Designing a nanobody against a PqqD family protein

The surface this nanobody covers, on a PqqD family protein from a Dermatophilaceae bacterium, combines leucine-rich helices, a short stretch of strand and a glycine-rich loop. All structures and binding effects described here are computed predictions, not measurements.

Target: MTDPVVTATEVADALVGDDGAVVLVVSGGQHHVLRLSLLGQAIREIAATGVPMSRLTDELVGRFGGAGADPAADVVALVNQLESAGLVRVDG

Starting binder: QVQLQESGGGLVQAGGSLRLSCAASGRSLWAYNMGWFRKAPGKEREFVAAIEWDGDSTYYADSVKGRFAFSRDNAKNTVYLQMNSLKPEDTAVYYCVAILAFLSIRFDEKNANYWGQGTQVTVSS

Structure prediction before any mutation:
């Protein structure tokens, strides 16, 4: 019913490369190193200043092509996992 | 929810071939890296092969390189493991796994979001 806004969180450090990124996330007083795929990094780049979920979906499908029958559901699942890892927040 | 259903296992003589299939239902595999793990009696579960969500890269355990080939067909929502030149030590239950593709693929089974029920492969000498 709504179109929530996805915003990339600040990470403690990041090394962006050609095939993804290595990010340092602080959670619960601990530092965690995560290796993002191209897809994970693209989501964070698109969402750097906030992006509606529907536009994020359109942009990912446009950039990477060939979505299945329900790309919106796939993007929601990806965003939820990124949110659980502390890499994005979802408002709305 | 993704449900994964393996098929194509069975009994084969050493040197033979099998093709495992893993079909997904409930959701497309578009946003998933896919993998195969296997469990032989008396051994820990081990990584066999992985394929990235976009199909550009495949990865294999050293013990199967050159003999196994992993492919995906997103239109059929199915992945395949072609197993050639089978050896008795390939005998195991083979599990299909799906991993959301926001992280680079890892051989760590802790990252798998969905697991199939497994299919038995038995290679006789």
């Amino acid at each position: 019913m709504t179109d929530p806004v996805v915003t990339a969180t600040e990470v403690a450090d990041a090394l962006v490369g050609d095939d993804g990124a290595v990010v340092l996330v602080v959670s619960g007083g601990q530092h965690h190193v995560l290796r993002l795929s191209l897809l994970g990094q693209a989501i964070r780049e698109i969402a750097a200043t906030g992006v509606p979920m529907s536009r994020l979906t359109d942009e990912l499908v446009g950039r990477f092509g060939g979505a299945g029958a329900d790309p919106a559901a796939d993007v929601v699942a990806l965003v939820n996992q990124l949110e659980s890892a502390g890499l994005v927040r979802v408002d709305g | 929810q993704v449900q994964l259903q393996e098929s194509g296992g069975g009994l084969v003589q050493a040197g033979g071939s099998l093709r495992l299939s893993c079909a997904a239902s409930g959701r497309s595999l578009w946003a998933y890296n896919m993998g195969w793990f296997r469990k032989a009696p008396g051994k820990e579960r081990e990584f066999v092969a992985a394929i990235e969500w976009d199909g550009d890269s495949t990865y294999y355990a050293d013990s199967v390189k050159g003999r196994f080939a992993f492919s995906r067909d997103n239109a059929k929502n199915t992945v395949y493991l072609q197993m050639n030149s089978l050896k008795p030590e390939d005998t195991a239950v083979y599990y299909c796994v799906a991993i959301l593709a926001f992280l680079s693929i890892r051989f760590d089974e802790k990252n798998a979001n969905y697991w199939g029920q497994g299919t038995q492969v038995t290679v006789s000498s």

Residues are numbered sequentially along each chain, not by an antibody scheme. At the start, the binder's CDR1 loop lies around target Asp74, CDR2 meets target Leu39 and Phe64, and CDR3 runs beside target Arg35 to Ser37 and against the helix bearing Gln81. Each mutant is made from, and compared with, the baseline: the best design so far.

1. Is W30V/F102E predicted to harm or help the complex? Result: Harm. In the baseline, CDR1's Trp30 rests on target Gly66, Ala67 and Asp74, and CDR3's Phe102 on target Gln81 and Leu82. The mutant has no reliable placement. Losing either ring could be responsible, as could putting a charge beside a leucine.

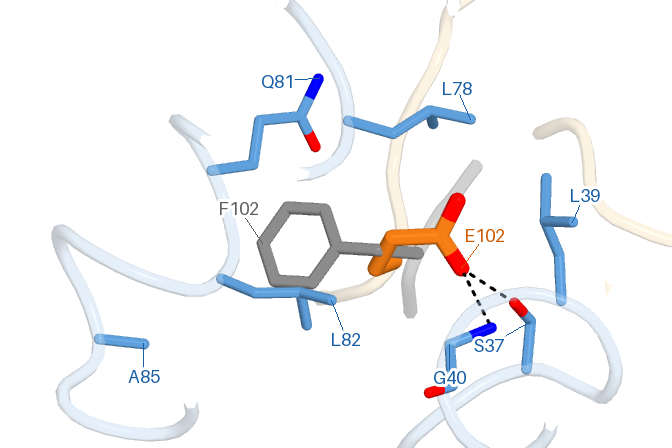
F102E near target Ser37, Gln81 and Leu82, with the old side chain gray, the new one orange and target residues blue. Throughout, dashed lines are the polar contacts of just the one model drawn; some don't hold up in repeat predictions, and the text doesn't count them.

2. What verdict describes the predicted binding consequence of W30S? Result: Decline. Besides its packing, binder Trp30 hydrogen-bonds to the backbone of target Gly65. With serine there, no convincing complex forms, which suggests that this loop needs a broad side chain against it.

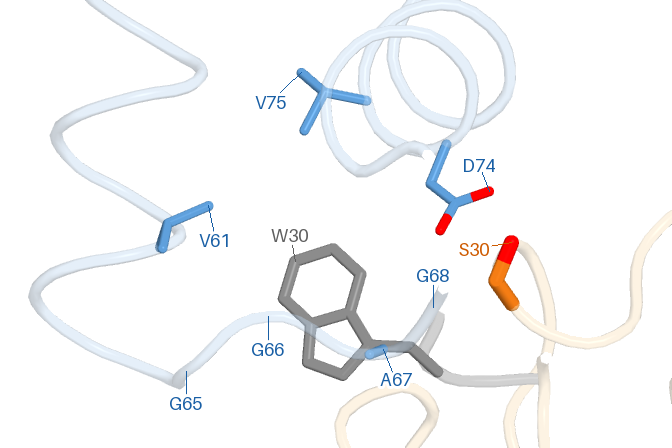
W30S beside target Gly65, Gly66, Ala67 and Asp74.

3. Is S28P/F102L expected to improve or spoil binding? Result: To spoil it. Proline lacks the hydroxyl that binder Ser28 offers target Asp74, and leucine presents less surface to the target helix than Phe102. The mutant's position is uncertain, and the two effects cannot be separated.

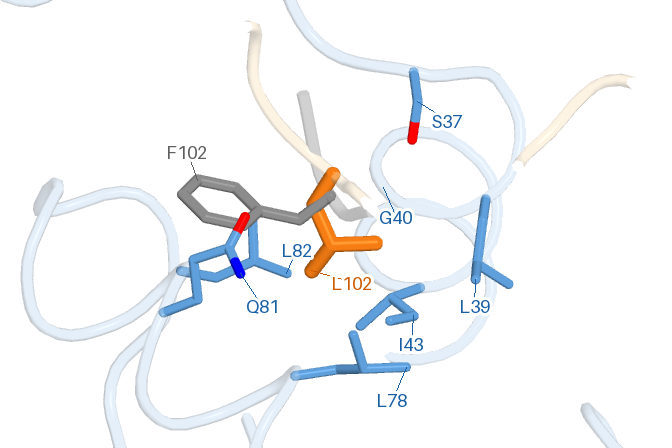
F102L among target Ser37, Leu78, Gln81 and Leu82.

4. Imagine a binder differing from the baseline only by W53F/D56R: how would its affinity compare? Result: Much higher predicted affinity. In CDR2, Phe53 keeps the tryptophan's contacts with target Leu39 and Phe64 and adds Leu38. Binder Asp56 has no steady partner, whereas Arg56 lies against target Leu38 and hydrogen-bonds to the Asp18 backbone. A snugger ring, a longer reach or both may explain the gain. Both mutations enter the baseline.

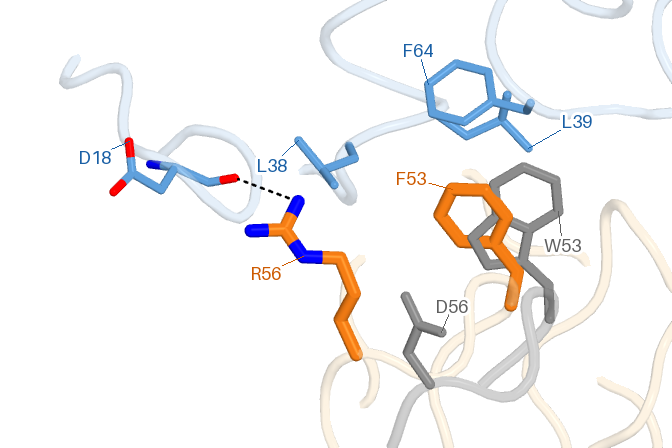
W53F/D56R with target Asp18, Leu38, Leu39 and Phe64.

5. Is D54I harmful or helpful to the modelled complex? Result: Very harmful. Binder Asp54 only grazes target Leu38, while isoleucine presses against Leu39, Phe64 and Ala67. The binder shifts, however: its Arg27 loses a salt bridge to target Asp74, and its Trp30 leaves target Leu39 and Phe64. The added hydrophobic contact seems to come at the expense of the overall fit.

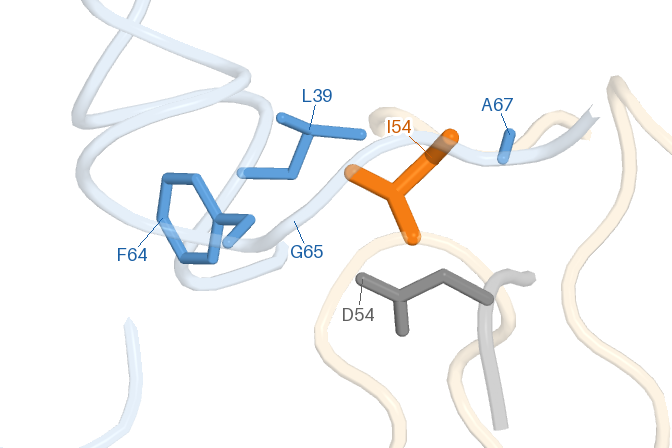
D54I near target Leu39, Phe64 and Ala67, with the old binder laid onto the new pose.

6. In brief, what is the predicted consequence of L103I for binding? Result: A steep decline. CDR3's Leu103 sits against target Leu36, but isoleucine merely brushes Arg35, Leu36 and Ser37. Binder Trp30 and Phe53 lose some packing too. Branching close to the backbone may fit poorly beside this strand.

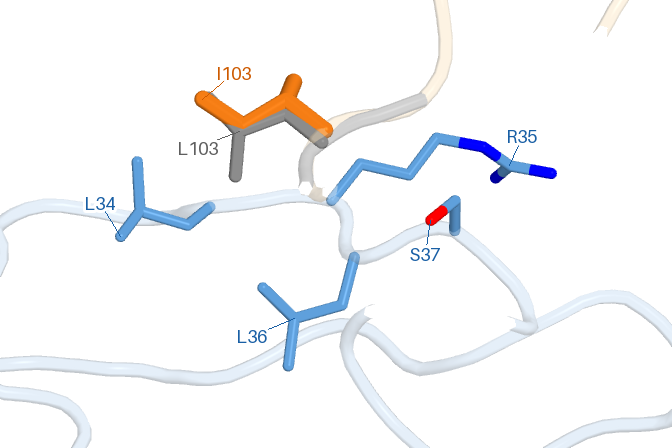
L103I alongside target Arg35, Leu36 and Ser37.

7. Does S28A/R56W tend to improve or spoil predicted binding? Result: It spoils it badly. Binder Ser28 now only skims target Gly68 and Asp74, while Arg56 engages target Asp18 and Leu38. That makes the arginine the likelier loss, but neither mutation is tested alone, and the mutant cannot be placed with confidence.

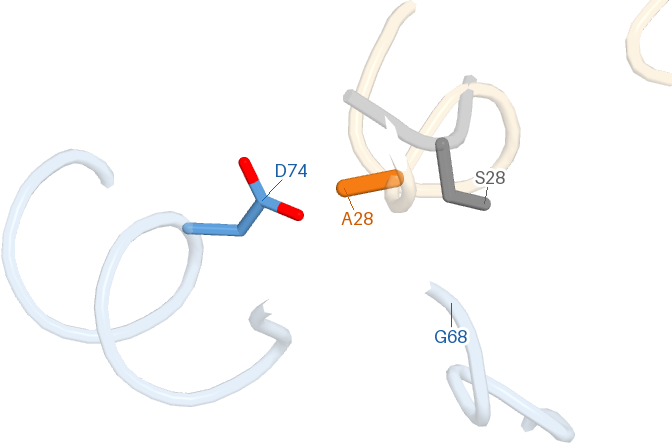
S28A near target Gly68 and Asp74, with the mutant laid onto the earlier design's pose.

8. Suppose only S104F changes: how would affinity compare? Result: Far lower, by prediction. CDR3's Ser104 lies against target Arg35 and pairs with it backbone to backbone. The mutant finds no dependable binding position, perhaps because a bulky ring is hard to accommodate at the strand's edge.

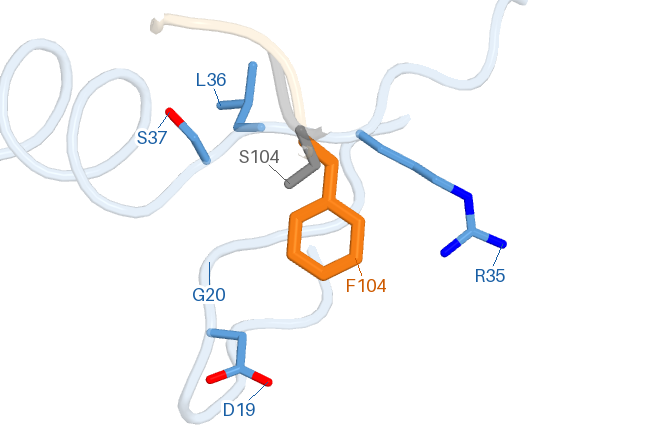
S104F beside target Asp19, Arg35 and Leu36.

9. Is A31E/I99K expected to harm or help the complex? Result: Help. CDR1's Ala31 has only glancing contacts, whereas Glu31 rests on target Ala77. Binder position 99, in CDR3, has no steady target contact before or after. The binder shifts, gaining a hydrogen bond from its Ser28 to target Asp74 and packing from its Leu100 to target Gln81, but losing the Arg27 salt bridge. The contacts do not reveal which mutation matters, and both are carried forward.

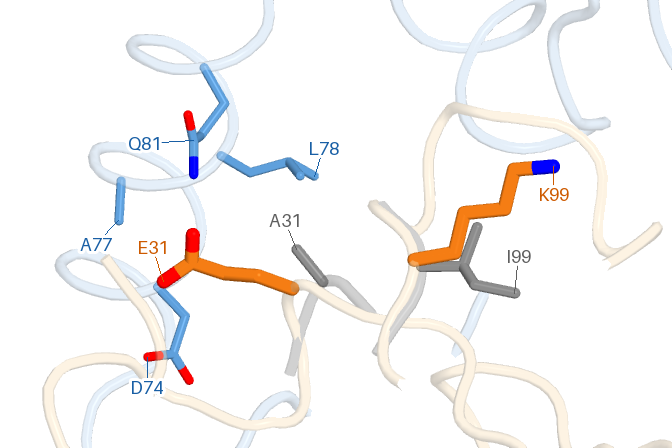
A31E/I99K with target Asp74, Ala77 and Gln81, the old binder laid onto the new pose.

10. How would you sum up the computed binding effect of F102S/S104H? Result: A large decline. Binder Phe102 now nestles among target Leu78, Gln81, Leu82, Ala85 and Leu87, a mostly nonpolar hollow that serine probably cannot fill. Histidine also adds bulk beside target Arg35. No trustworthy complex emerges, and either mutation could contribute.

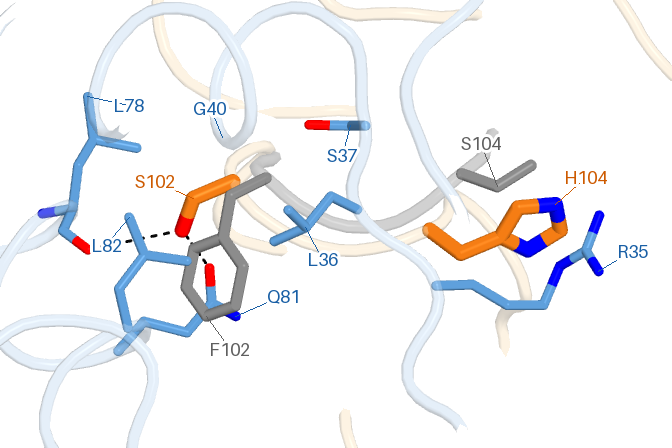
F102S/S104H with target Arg35, Ser37, Leu78 and Leu82.

11. On the current baseline, does S104F improve or spoil predicted binding? Result: It spoils it. Binder Phe104 keeps the serine's backbone bond and packing with target Arg35, and also reaches target Asp19. These contacts do not explain the decline, but they show that extra contact need not mean a better design.

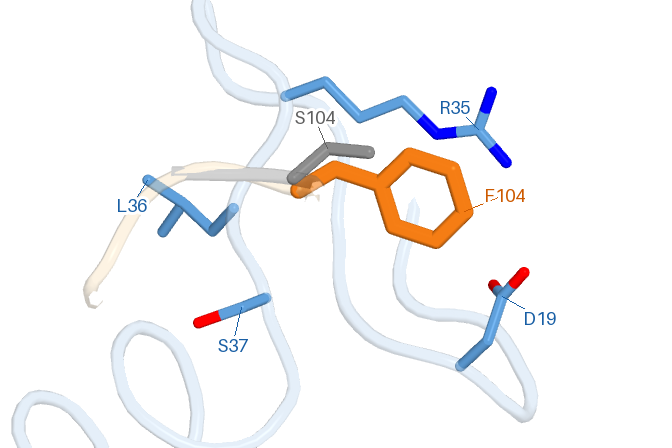
S104F next to target Asp19, Arg35 and Ser37.

12. Picture the baseline with D54N alone: how would its affinity compare? Result: Higher predicted affinity. Binder Asp54 hardly meets target Phe64, while Asn54 lies against it and hydrogen-bonds to its backbone. An amide can donate a hydrogen bond where a carboxylate cannot, which plausibly accounts for the gain. Binder Arg56 also gains a bond to that backbone, and Glu31 one to target Gln81. D54N joins the baseline.

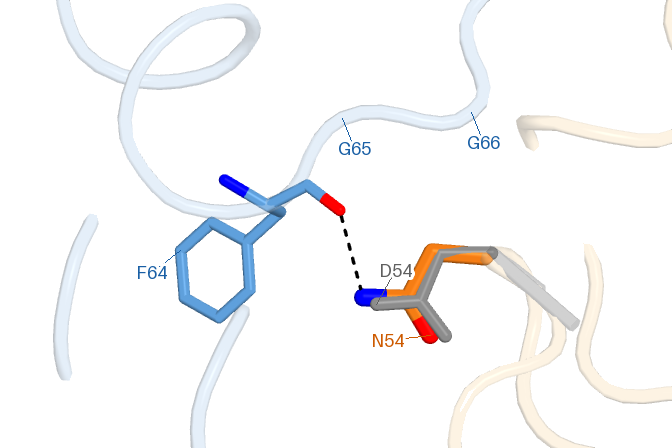
D54N beside target Phe64, Gly65 and Gly66.

13. Is F53W/F102I harmful or helpful to the predicted complex? Result: Strongly harmful. Either ring at binder position 53 contacts target Leu39 and Phe64. Binder Ile102 keeps the backbone bonds to target Ser37 and picks up Gly40, but no longer reaches Ala85 or Leu87. Binder Ser28 and Trp30 also lose hydrogen bonds. An underfilled hollow is a reasonable guess, though the tryptophan may share the blame.

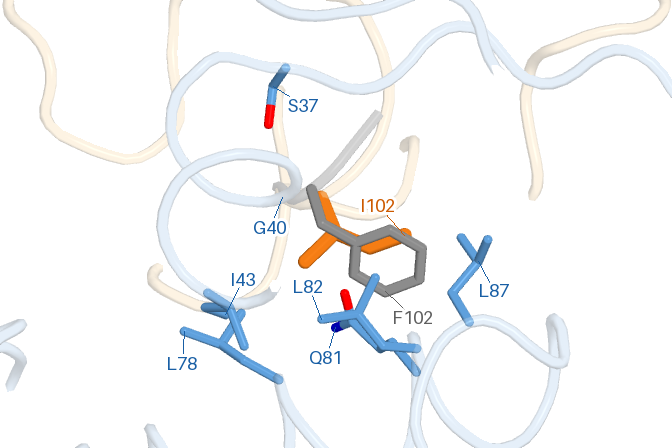
F102I among target Ser37, Gly40, Leu78, Leu82 and Leu87.

14. In short, what is the expected binding consequence of F102L/L103G? Result: A sharp decline. Leucine removes the ring that sits between target Leu78 and Leu82. Binder Leu103 by now touches the target strand only lightly, but glycine could loosen CDR3. With no credible placement for the mutant, both explanations remain tentative.

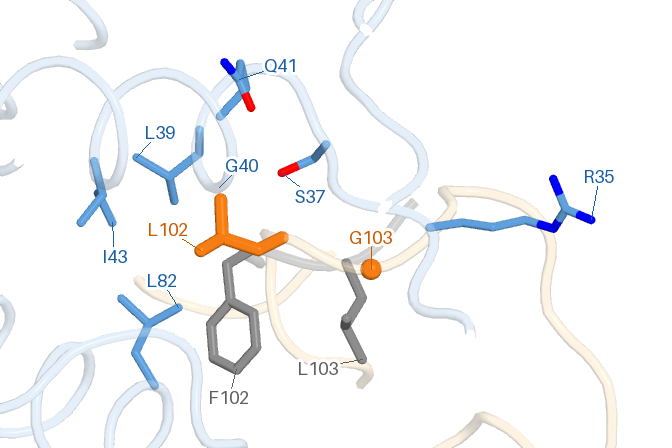
F102L/L103G near target Arg35, Ser37 and Leu82, with the mutant laid onto the earlier design's pose.

15. Would F102V/S104N improve or spoil modelled binding? Result: It spoils it severely. Both positions keep their backbone bonds, to target Ser37 and Arg35 respectively. Valine gains target Gly40 but gives up Gln81, Ala85 and Leu87. CDR2 also loses contacts with target Phe64, and binder Glu31 approaches the like-charged target Asp74. Backbone pairing alone appears insufficient.

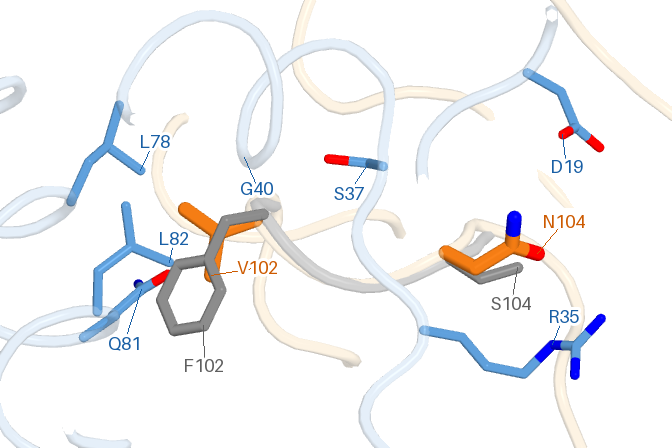
F102V/S104N with target Arg35, Ser37, Leu78 and Leu82.

16. If the only difference is N54M/L103D, how does affinity compare? Result: Much lower predicted affinity. Methionine lacks the amide that binder Asn54 presents to the backbone of target Phe64, and aspartate puts a charge near target Leu36. Either could be costly, but the mutant's placement is too uncertain to tell.

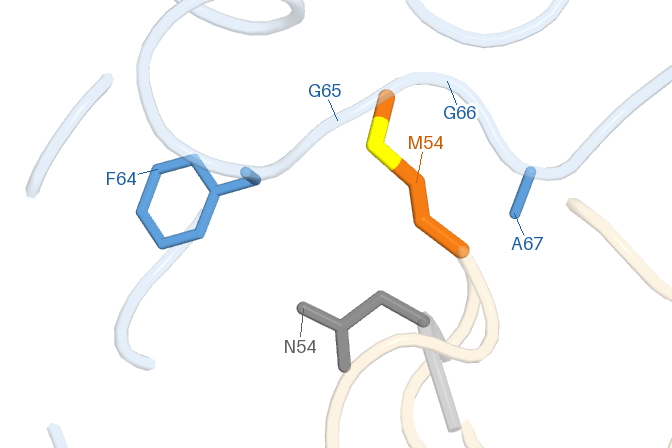
N54M beside target Phe64, Gly65, Gly66 and Ala67.

The best design overall carries A31E/W53F/D54N/D56R/I99K. It is predicted to be far better than the start, with a confidently modelled interface.

Final binder: QVQLQESGGGLVQAGGSLRLSCAASGRSLWEYNMGWFRKAPGKEREFVAAIEFNGRSTYYADSVKGRFAFSRDNAKNTVYLQMNSLKPEDTAVYYCVAKLAFLSIRFDEKNANYWGQGTQVTVSS

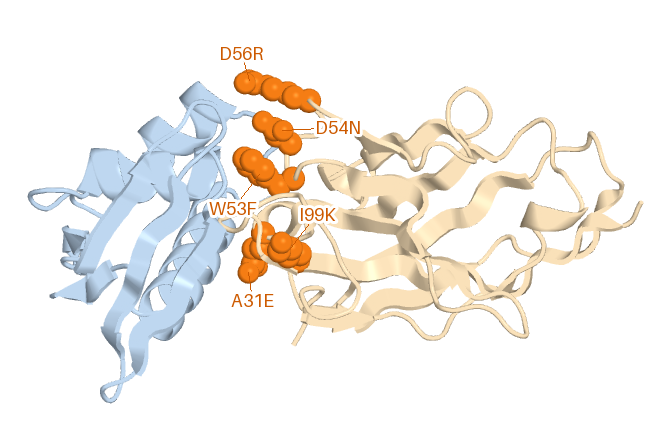
The whole final complex, with the target pale blue, the binder pale orange and side chains that differ from the start as orange spheres.

Against this target, the predictions favor a CDR3 whose backbone pairs with target Arg35 and Ser37 while its Phe102 fills the hollow around target Leu78, Leu82 and Leu87. They prefer leucine at binder position 103 and a small serine at 104. In CDR1, they favor the broad Trp30 against the glycine-rich loop, with Ser28 and Glu31 as polar partners for target Asp74 and Gln81, although Glu31 is only tested together with Lys99. In CDR2, they favor Phe53 on target Leu39 and Phe64, with the donors Asn54 and Arg56 addressing the target backbone at Arg63 and Phe64. They argue against shrinking binder Trp30, and against β-branching at 103, bulk at 104 or a hydrophobic side chain at 54. Every mutant that replaces Phe102 also fares worse, though always alongside a second mutation.